An antibody Fv against the KH domain of ribosomal protein uS3c

The starting design is an antibody Fv that sits across a helical patch and a neighbouring strand of its target, the KH type-2 domain of small ribosomal subunit protein uS3c from Rhodomonas salina. All structures and outcomes here are predictions, with no affinity measurements behind them.

Target: IRNYVKVNLSSAGISKVEIHRKSDQVELEIHTSRPGIIVGRSGSGIDTIKEDLRKIINKNNQIRINVTELK

Starting design: VH: EVQLVQSGAEVKEPGSSVKVSCKASGGTFSKLGLSWVRQAPGQGLEWMGVIVLDVNYKNYAQKFQGRVTITADESTTTVYMELSSLRSDDTALYYCARLLSPPSSSGNVLLWFAPWGQGTLVTVSS VL: AIRMTQSPSSLSASVGDRVTITCRASQSIDDGFNWYQQKPGKAPKVLIYGASTLESGVPSRFSGSGSGTDFTLTISRLQPEDFATYYCQQDEGMRFSFGGGTKVEIK

The predicted pose of the binder on its target:
């Protein structure tokens, strides 16, 4: 999961990816110096990332992505 | 085809708070990015803050940090801006505006505002 | 925050004139730079995004150029409907800011 995010969002300056697992939900907290790169993917780009993560997990979990700006 | 309709004009006392609503229709509310921009009479545009619902992201202009809160209610597809500790120089026309970023394969991200709501006049009188 | 210094603050021009409005950023910025038109009693409307790309439906007499700290909006043959106030805007780091505006008035 962390490797996928760092590779596919490498231009966003990601320092840390926190992963919180619940029974039917996986929540990612992406810490970035460039939140505009991630925000600009909103819509189909973020949905593609969520779908790819479901394949990596090999489960049909709810994927939630949160963005926190480094400052 | 996203449309933004704002709440009506308000007259407020100094020291009070105002909460302006912006109802979004069209599009998918959970993917909405929305900014608040104000314009004092005879003055220019002043950005206040942004909310991006898809990634639970908020950012406020430093001038308003601590006084402004942007929230959303998915059940009513409405975004709110609350400004506290009002003073006379907060008298302005308050706009909500959709943050637009078309899909892009490039590394550069372009962001602008379209469409805008009709504006909500907030008058702070002594 | 990046400050945008827009000049002139107002200008008078005749129909058919070439009009040039400039914006200077306090720091170098990429092409995350936009121009808006605002007519009295109306919300602003985007004309140009990404420094030089015209929004759909914007007449070709509008053009934008610039990079780094200096940006220019040009109206090549001013029309009656172009008398309005124009604002520049930057989008660096999701911390938007606007220039002070340029009011274009009929001479």
């Amino acid at each position: 999961i962390r490797n996928y995010v760092k590779v596919n969002l490498s231009s966003a300056g990601i320092s840390k990816v926190e992963i919180h697992r619940k029974s039917d939900q996986v929540e990612l907290e992406i810490h970035t110096s460039r939140p505009g790169i991630i925000v600009g993917r909103s819509g189909s780009g973020i949905d593609t990332i969520k779908e790819d993560l479901r394949k990596i997990i090999n489960k049909n979990n709810q994927i939630r992505i949160n963005v926190t700006e480094l400052k | 085809e996203v449309q933004l309709v704002q709440s009506g004009a308000e007259v407020k006392e100094p020291g009070s708070s105002v909460k302006v609503s912006c109802k979004a229709s069209g599009g998918t509310f959970s993917k909405l990015g929305l900014s608040w921009v104000r314009q004092a009479p005879g003055q220019g545009l002043e950005w206040m803050g942004v909310i991006v619902l898809d990634v639970n992201y908020k950012n406020y202009a430093q001038k308003f940090q601590g006084r402004v809160t942007i929230t959303a209610d998915e059940s009513t597809t409405t975004v709110y801006m609350e400004l506290s500790s009002l003073r006379s120089d907060d008298t302005a026309l308050y706009y909500c505006a959709r943050l637009l970023s078309p899909p892009s394969s490039s590394g550069n991200v372009l962001l602008w505002f379209a469409p805008w709501g009709q504006g909500t006049l907030v008058t702070v009188s002594s | 925050a990046i400050r945008m210094t827009q000049s002139p603050s107002s200008l008078s021009a005749s129909v058919g004139d070439r009009v040039t409005i400039t914006c200077r950023a306090s720091q170098s910025i990429d092409d995350g730079f936009n121009w808006y038109q605002q007519k009295p009693g109306k919300a602003p409307k985007v004309l140009i995004y990404g420094a030089s790309t015209l929004e759909s439906g914007v007449p070709s007499r509008f053009s934008g150029s610039g990079s780094g700290t200096d940006f220019t909006l040009t109206i090549s043959r001013l029309q009656p409907e172009d008398f309005a106030t124009y604002y520049c805007q930057q989008d660096e780091g999701m911390r938007f800011s606007f220039g002070g505006g340029t009011k274009v008035e009929i001479k």

H: and L: mark the binder's heavy and light chains, each numbered sequentially; unprefixed residues belong to the target. In CDR-H2, H:Val55 pairs backbones with Val67, while H:Val109 and L:Met94 cover the helical surface around Gly36. Salt bridges reach Asp47, Lys50 and Glu69. Each step modifies the baseline, the best design so far.

Problem 1. H:Asp54 forms a salt bridge with Lys50, and H:Pro102 grazes Gly40. What does H:D54I + H:P102S do?

Solution. The prediction is level, and the baseline stays. Isoleucine rests against Ile46, and serine makes no lasting contact. The new packing may offset the lost salt bridge.

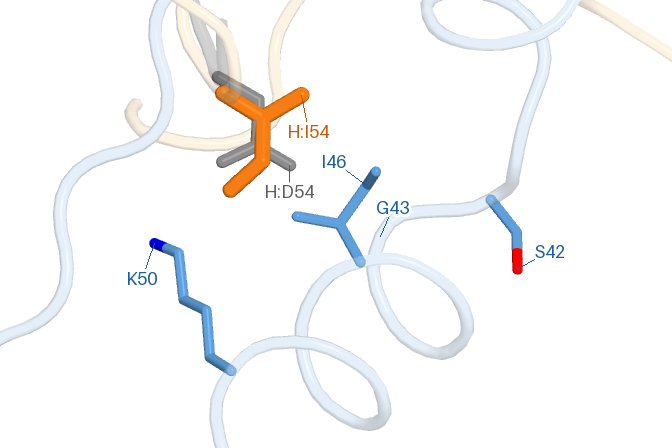
H:D54I near Ile46 and Lys50, with the old side chain gray, the new one orange and target residues blue. Each close-up shows one of several predicted models, with close polar atoms joined by dashes; a bond that most other predictions lack is treated as absent in the text.

Problem 2. H:Tyr57 lies against Pro35 and hydrogen-bonds to Glu69; H:Leu111 has no regular partner. How does H:Y57F + H:L111F fare?

Solution. It comes out ahead in the prediction and becomes the baseline. H:Phe57 meets Pro35, Val39 and Val67, H:Phe111 covers Gly36, Val39 and Gly40, and H:Asn59 takes over bonding to Glu69. The glycines probably leave room for a flat ring, though this step cannot separate the swaps.

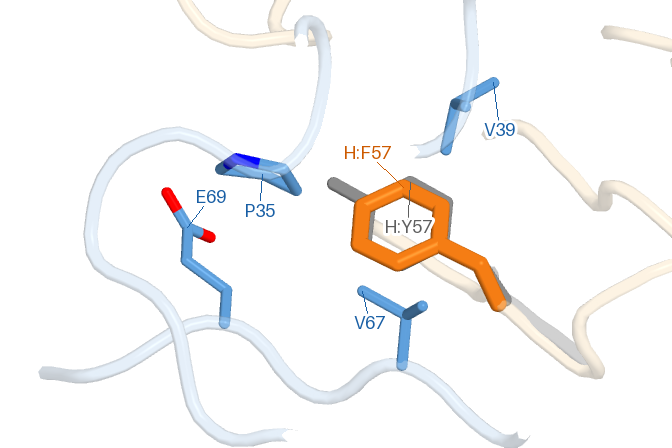
H:Y57F with Pro35, Val39, Val67 and Glu69.

Problem 3. The side chain of H:Val55 nestles against Ile46 and Val67. What follows from H:V55N?

Solution. The design falls behind in the prediction. Asparagine keeps the backbone pairing and bonds to Ile65's backbone but leaves Ile46, while H:Lys31 and H:Asp54 lose Gly43. This greasy site probably suits an amide poorly.

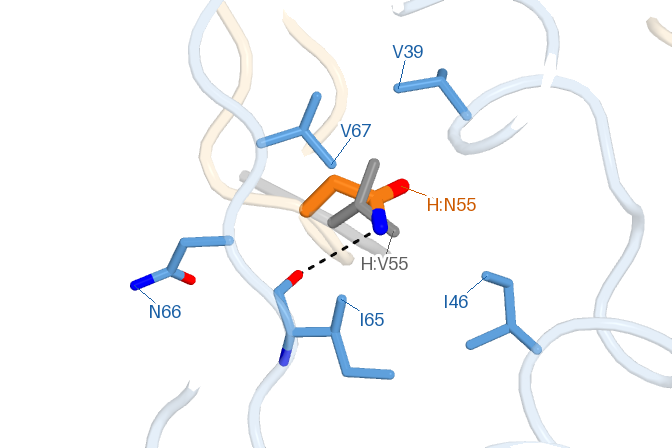
H:V55N among Val39, Ile46, Ile65 and Val67.

Problem 4. H:Lys31 touches Gly43 and pairs with Asp47; H:Phe111 covers Gly36, Val39 and Gly40. What about H:K31E + H:F111L?

Solution. The prediction puts it far behind. Glutamate brings negative charge close to Asp47, and leucine loses the ring's contacts. Repulsion and lost packing likely both contribute.

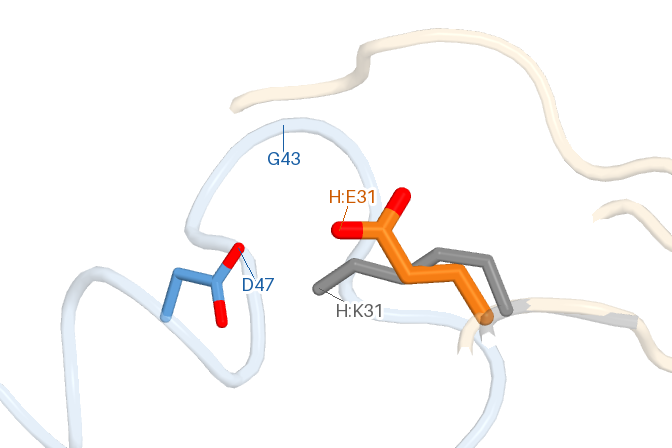
H:K31E beside Gly43 and Asp47.

Problem 5. H:Asp54 now bonds to Gly43's backbone, and H:Phe111 lies over the glycine patch. Where does H:D54Y + H:F111T land?

Solution. It lands behind in the prediction. Tyrosine bonds to Val39's backbone and contacts Val39, Ser42, Gly43 and Ile46, but threonine only brushes Gly40, and L:Met94 loses Pro35. Losing the phenylalanine may outweigh anything tyrosine adds.

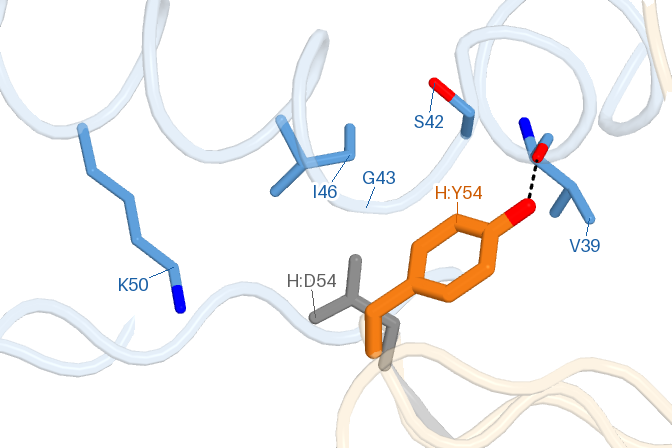
H:D54Y with Val39, Ser42, Gly43 and Ile46.

Problem 6. H:Val55 contacts Ile46 and Val67. What happens with H:V55F?

Solution. Predicted binding is about unchanged, so valine stays. The ring keeps those contacts and adds Ile38 and Val39, and CDR-H3 gains hydrogen bonds, but H:Lys31 loses its salt bridge. Gains and losses seem to cancel.

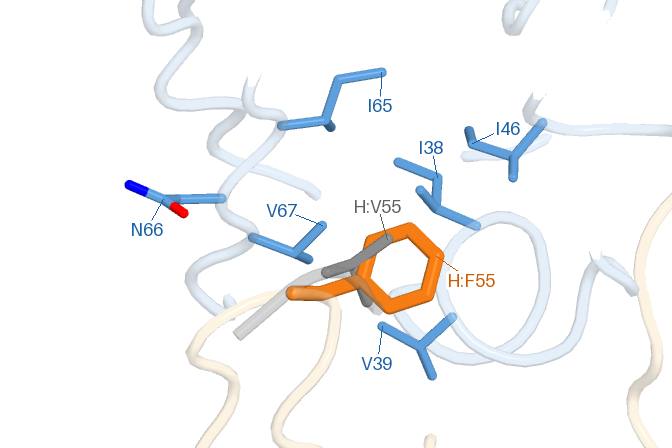
H:V55F among Ile38, Val39, Ile46 and Val67.

Problem 7. H:Asp54 bonds to Gly43, H:Asn59 bonds to Glu69, H:Ser101 skims Gly40, and H:Phe111 covers the glycine patch. How does H:D54N + H:N59P + H:S101P + H:F111S compare?

Solution. It comes out far behind in the prediction, with no reliable placement on the target. The prolines may distort the loops while serine gives up packing, but no swap can be blamed individually.

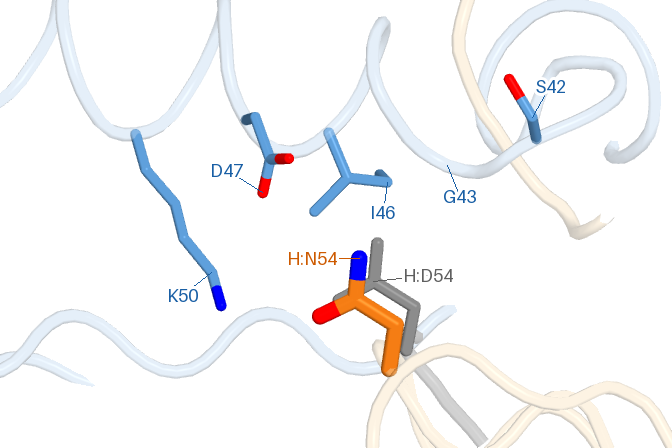
H:D54N with Gly43, Asp47 and Lys50.

Problem 8. H:Asp54 hydrogen-bonds to Gly43's backbone. What does H:D54Y do alone?

Solution. It moves ahead in the prediction and is kept. Tyrosine again bonds to Val39's backbone and spreads over Val39, Ser42, Gly43 and Ile46. A broad ring with a polar tip apparently suits this mix of exposed backbone and nonpolar surface. This also points to H:F111T as the liability in step 5.

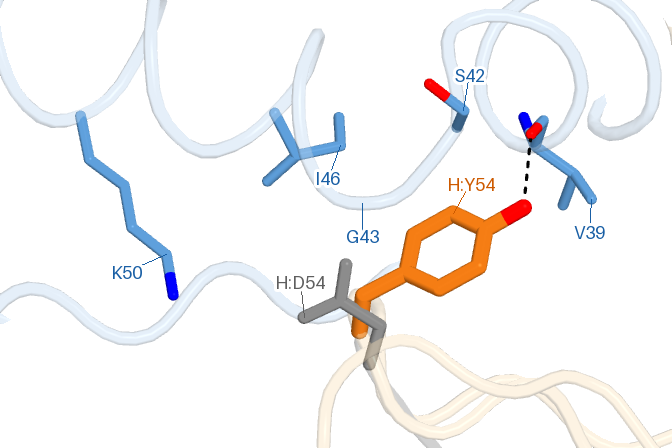
H:D54Y beside Val39, Ser42, Gly43 and Ile46.

Problem 9. H:Val109 touches Gly36 and Ile37; L:Met94 touches Pro35, Gly36 and Val39; L:Arg95 pairs with Glu69 near Lys71; H:Ser105 has no stable contact. What comes of H:S105T + H:V109Q + L:M94E + L:R95G?

Solution. The variant drops far behind in the prediction, and its binding position is uncertain. Polar replacements facing the nonpolar helix are a plausible but unisolated cause.

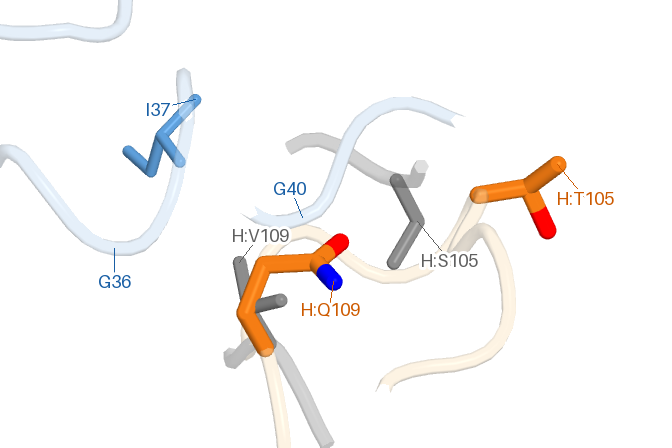
H:V109Q and H:S105T with Gly36, Ile37 and Gly40.

Problem 10. Neither H:Ser105 nor L:Glu55 consistently reaches the target. How does H:S105T + L:E55Q fare?

Solution. It ties in the prediction and is not kept. Neither replacement engages the target, which probably explains the tie.

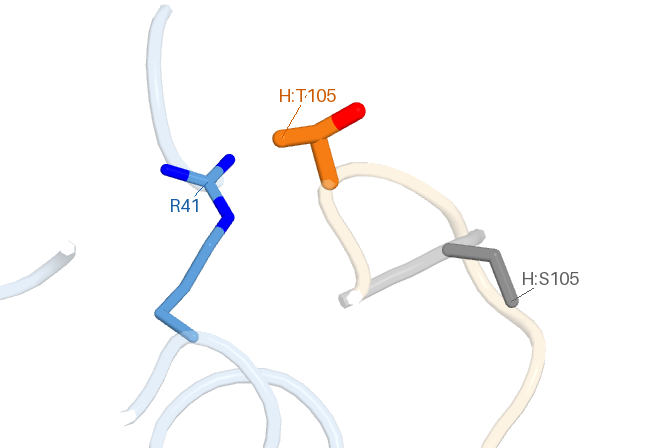
H:S105T with Arg41.

Problem 11. H:Ser105, L:Phe33, L:Glu55 and L:Glu92 all lack lasting target contacts. What about H:S105T + L:F33L + L:E55Q + L:E92K?

Solution. This set comes out ahead in the prediction, and all four swaps join the baseline. H:Thr105 leans on Arg41, the backbone of H:Ser104 bonds to Arg41, and H:Pro103 meets Ser42. Given step 10, L:F33L, L:E92K or both seem to matter, perhaps by repositioning CDR-H3; neither has a target contact to explain it.

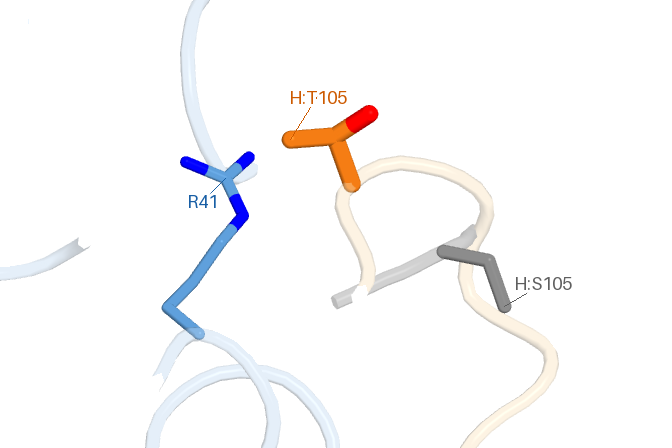
H:S105T near Arg41, with the old binder laid onto the new pose.

Problem 12. H:Phe57 rests on Pro35 and Val67. What does H:F57R bring?

Solution. The prediction places it far behind. Arginine keeps Pro35 and forms a salt bridge with Glu69, but leaves Val67. The binder shifts, and L:Met94 loses Pro35. A charge pair apparently cannot replace the ring's packing.

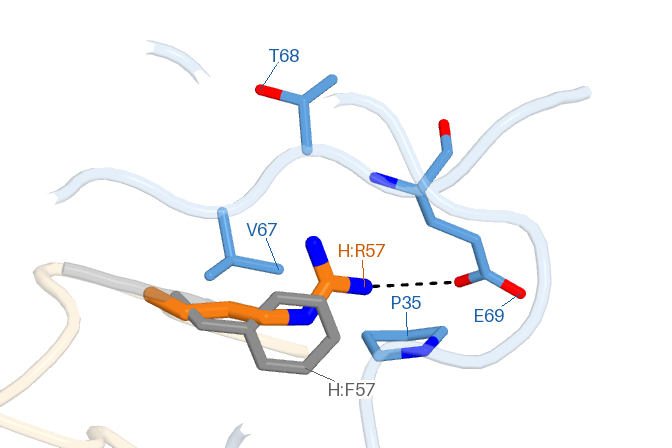
H:F57R with Pro35, Val67 and Glu69.

Problem 13. H:Tyr54 spans Val39, Ser42, Gly43 and Ile46 and bonds to Val39's backbone. Where does H:Y54L land?

Solution. It trails far behind in the prediction. Leucine retains only Ile46, and CDR-H3 lets go of Arg41. Like isoleucine earlier, it seems to lack the reach and hydroxyl this site rewards.

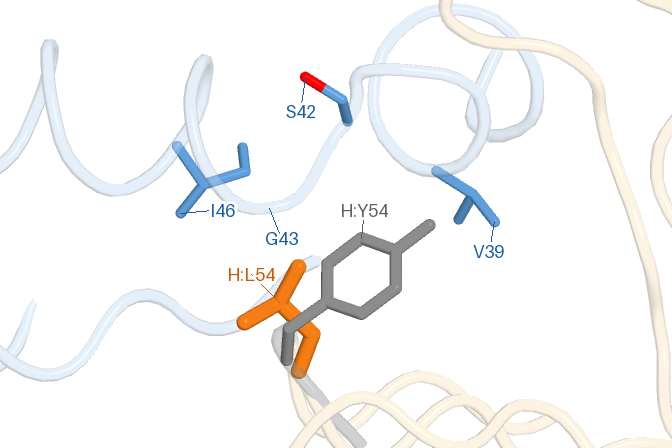
H:Y54L with Val39, Ser42, Gly43 and Ile46.

Problem 14. H:Tyr54, H:Val55 and H:Phe57 together cover Pro35, Val39, Ile46 and Val67, while the backbone of H:Ser104 bonds to Gly40 and Arg41. What follows from H:Y54M + H:V55I + H:F57T + H:S104T?

Solution. The design comes out far behind in the prediction, without a trustworthy binding arrangement. Removing both rings is a likely cause, although the other swaps may contribute.

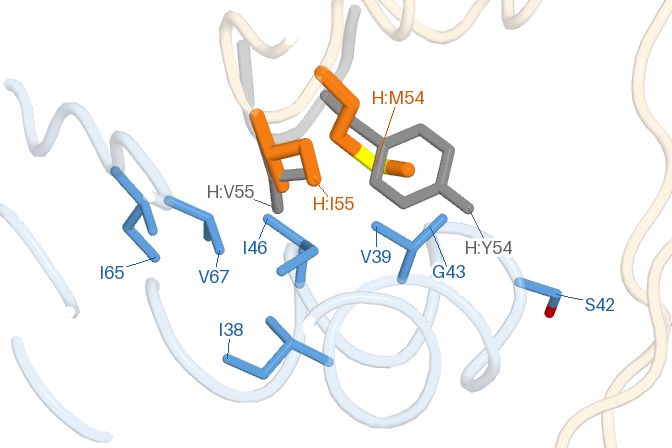
H:V55I and H:Y54M with Val39, Ile46 and Val67.

Problem 15. H:Gly107 grazes Ser11 and Ile37, and L:Arg95 forms a salt bridge with Glu69. How does H:G107K + L:R95S compare?

Solution. The prediction is about even, and the baseline stands. Lysine settles against Ser11, while serine loses Glu69. Either that salt bridge matters little or the new contact compensates.

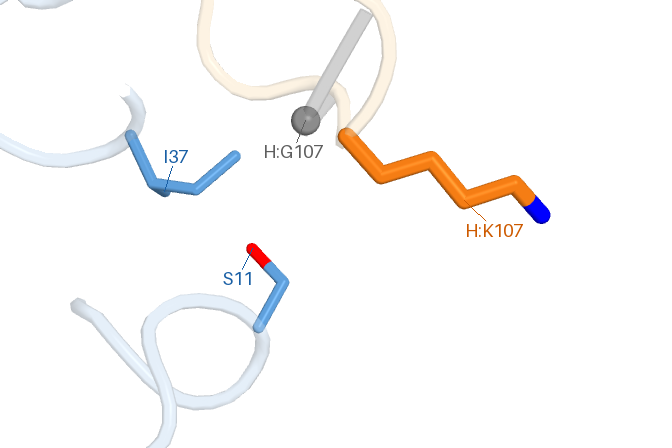
H:G107K near Ser11 and Ile37.

The best design is the one from step 11, far ahead of the start in the prediction and with a confidently modelled interface. It carries H:D54Y + H:Y57F + H:S105T + H:L111F + L:F33L + L:E55Q + L:E92K.

Final design: VH: EVQLVQSGAEVKEPGSSVKVSCKASGGTFSKLGLSWVRQAPGQGLEWMGVIVLYVNFKNYAQKFQGRVTITADESTTTVYMELSSLRSDDTALYYCARLLSPPSTSGNVLFWFAPWGQGTLVTVSS VL: AIRMTQSPSSLSASVGDRVTITCRASQSIDDGLNWYQQKPGKAPKVLIYGASTLQSGVPSRFSGSGSGTDFTLTISRLQPEDFATYYCQQDKGMRFSFGGGTKVEIK

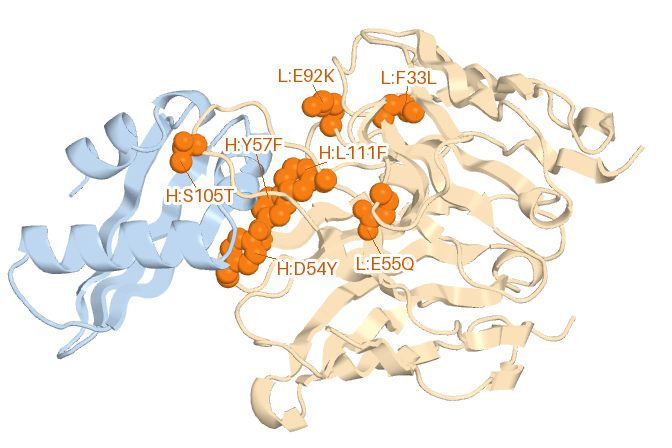
The final complex, with the target pale blue, the binder pale orange and side chains that differ from the start as orange spheres.

The predictions favor aromatic cover for this target's glycine-rich, nonpolar face: tyrosine at H:54 reaching Val39's backbone, phenylalanine at H:57 over Pro35 and Val67, and phenylalanine at H:111 over Gly36 and Gly40. They also favor a nonpolar residue at H:55, pairing backbones with Val67. Around this core, the best model keeps H:Val109 and L:Met94 on the helix, H:Lys31 opposite Asp47, H:Asn59 bonded to Glu69 and CDR-H3 against Arg41.

The predictions disfavor replacing the rings with nonaromatic side chains, even to gain a salt bridge, and putting an amide at H:55. On weaker evidence from combined swaps, they also argue against negative charge beside Asp47, prolines at H:59 and H:101, and polar residues at H:109 and L:94.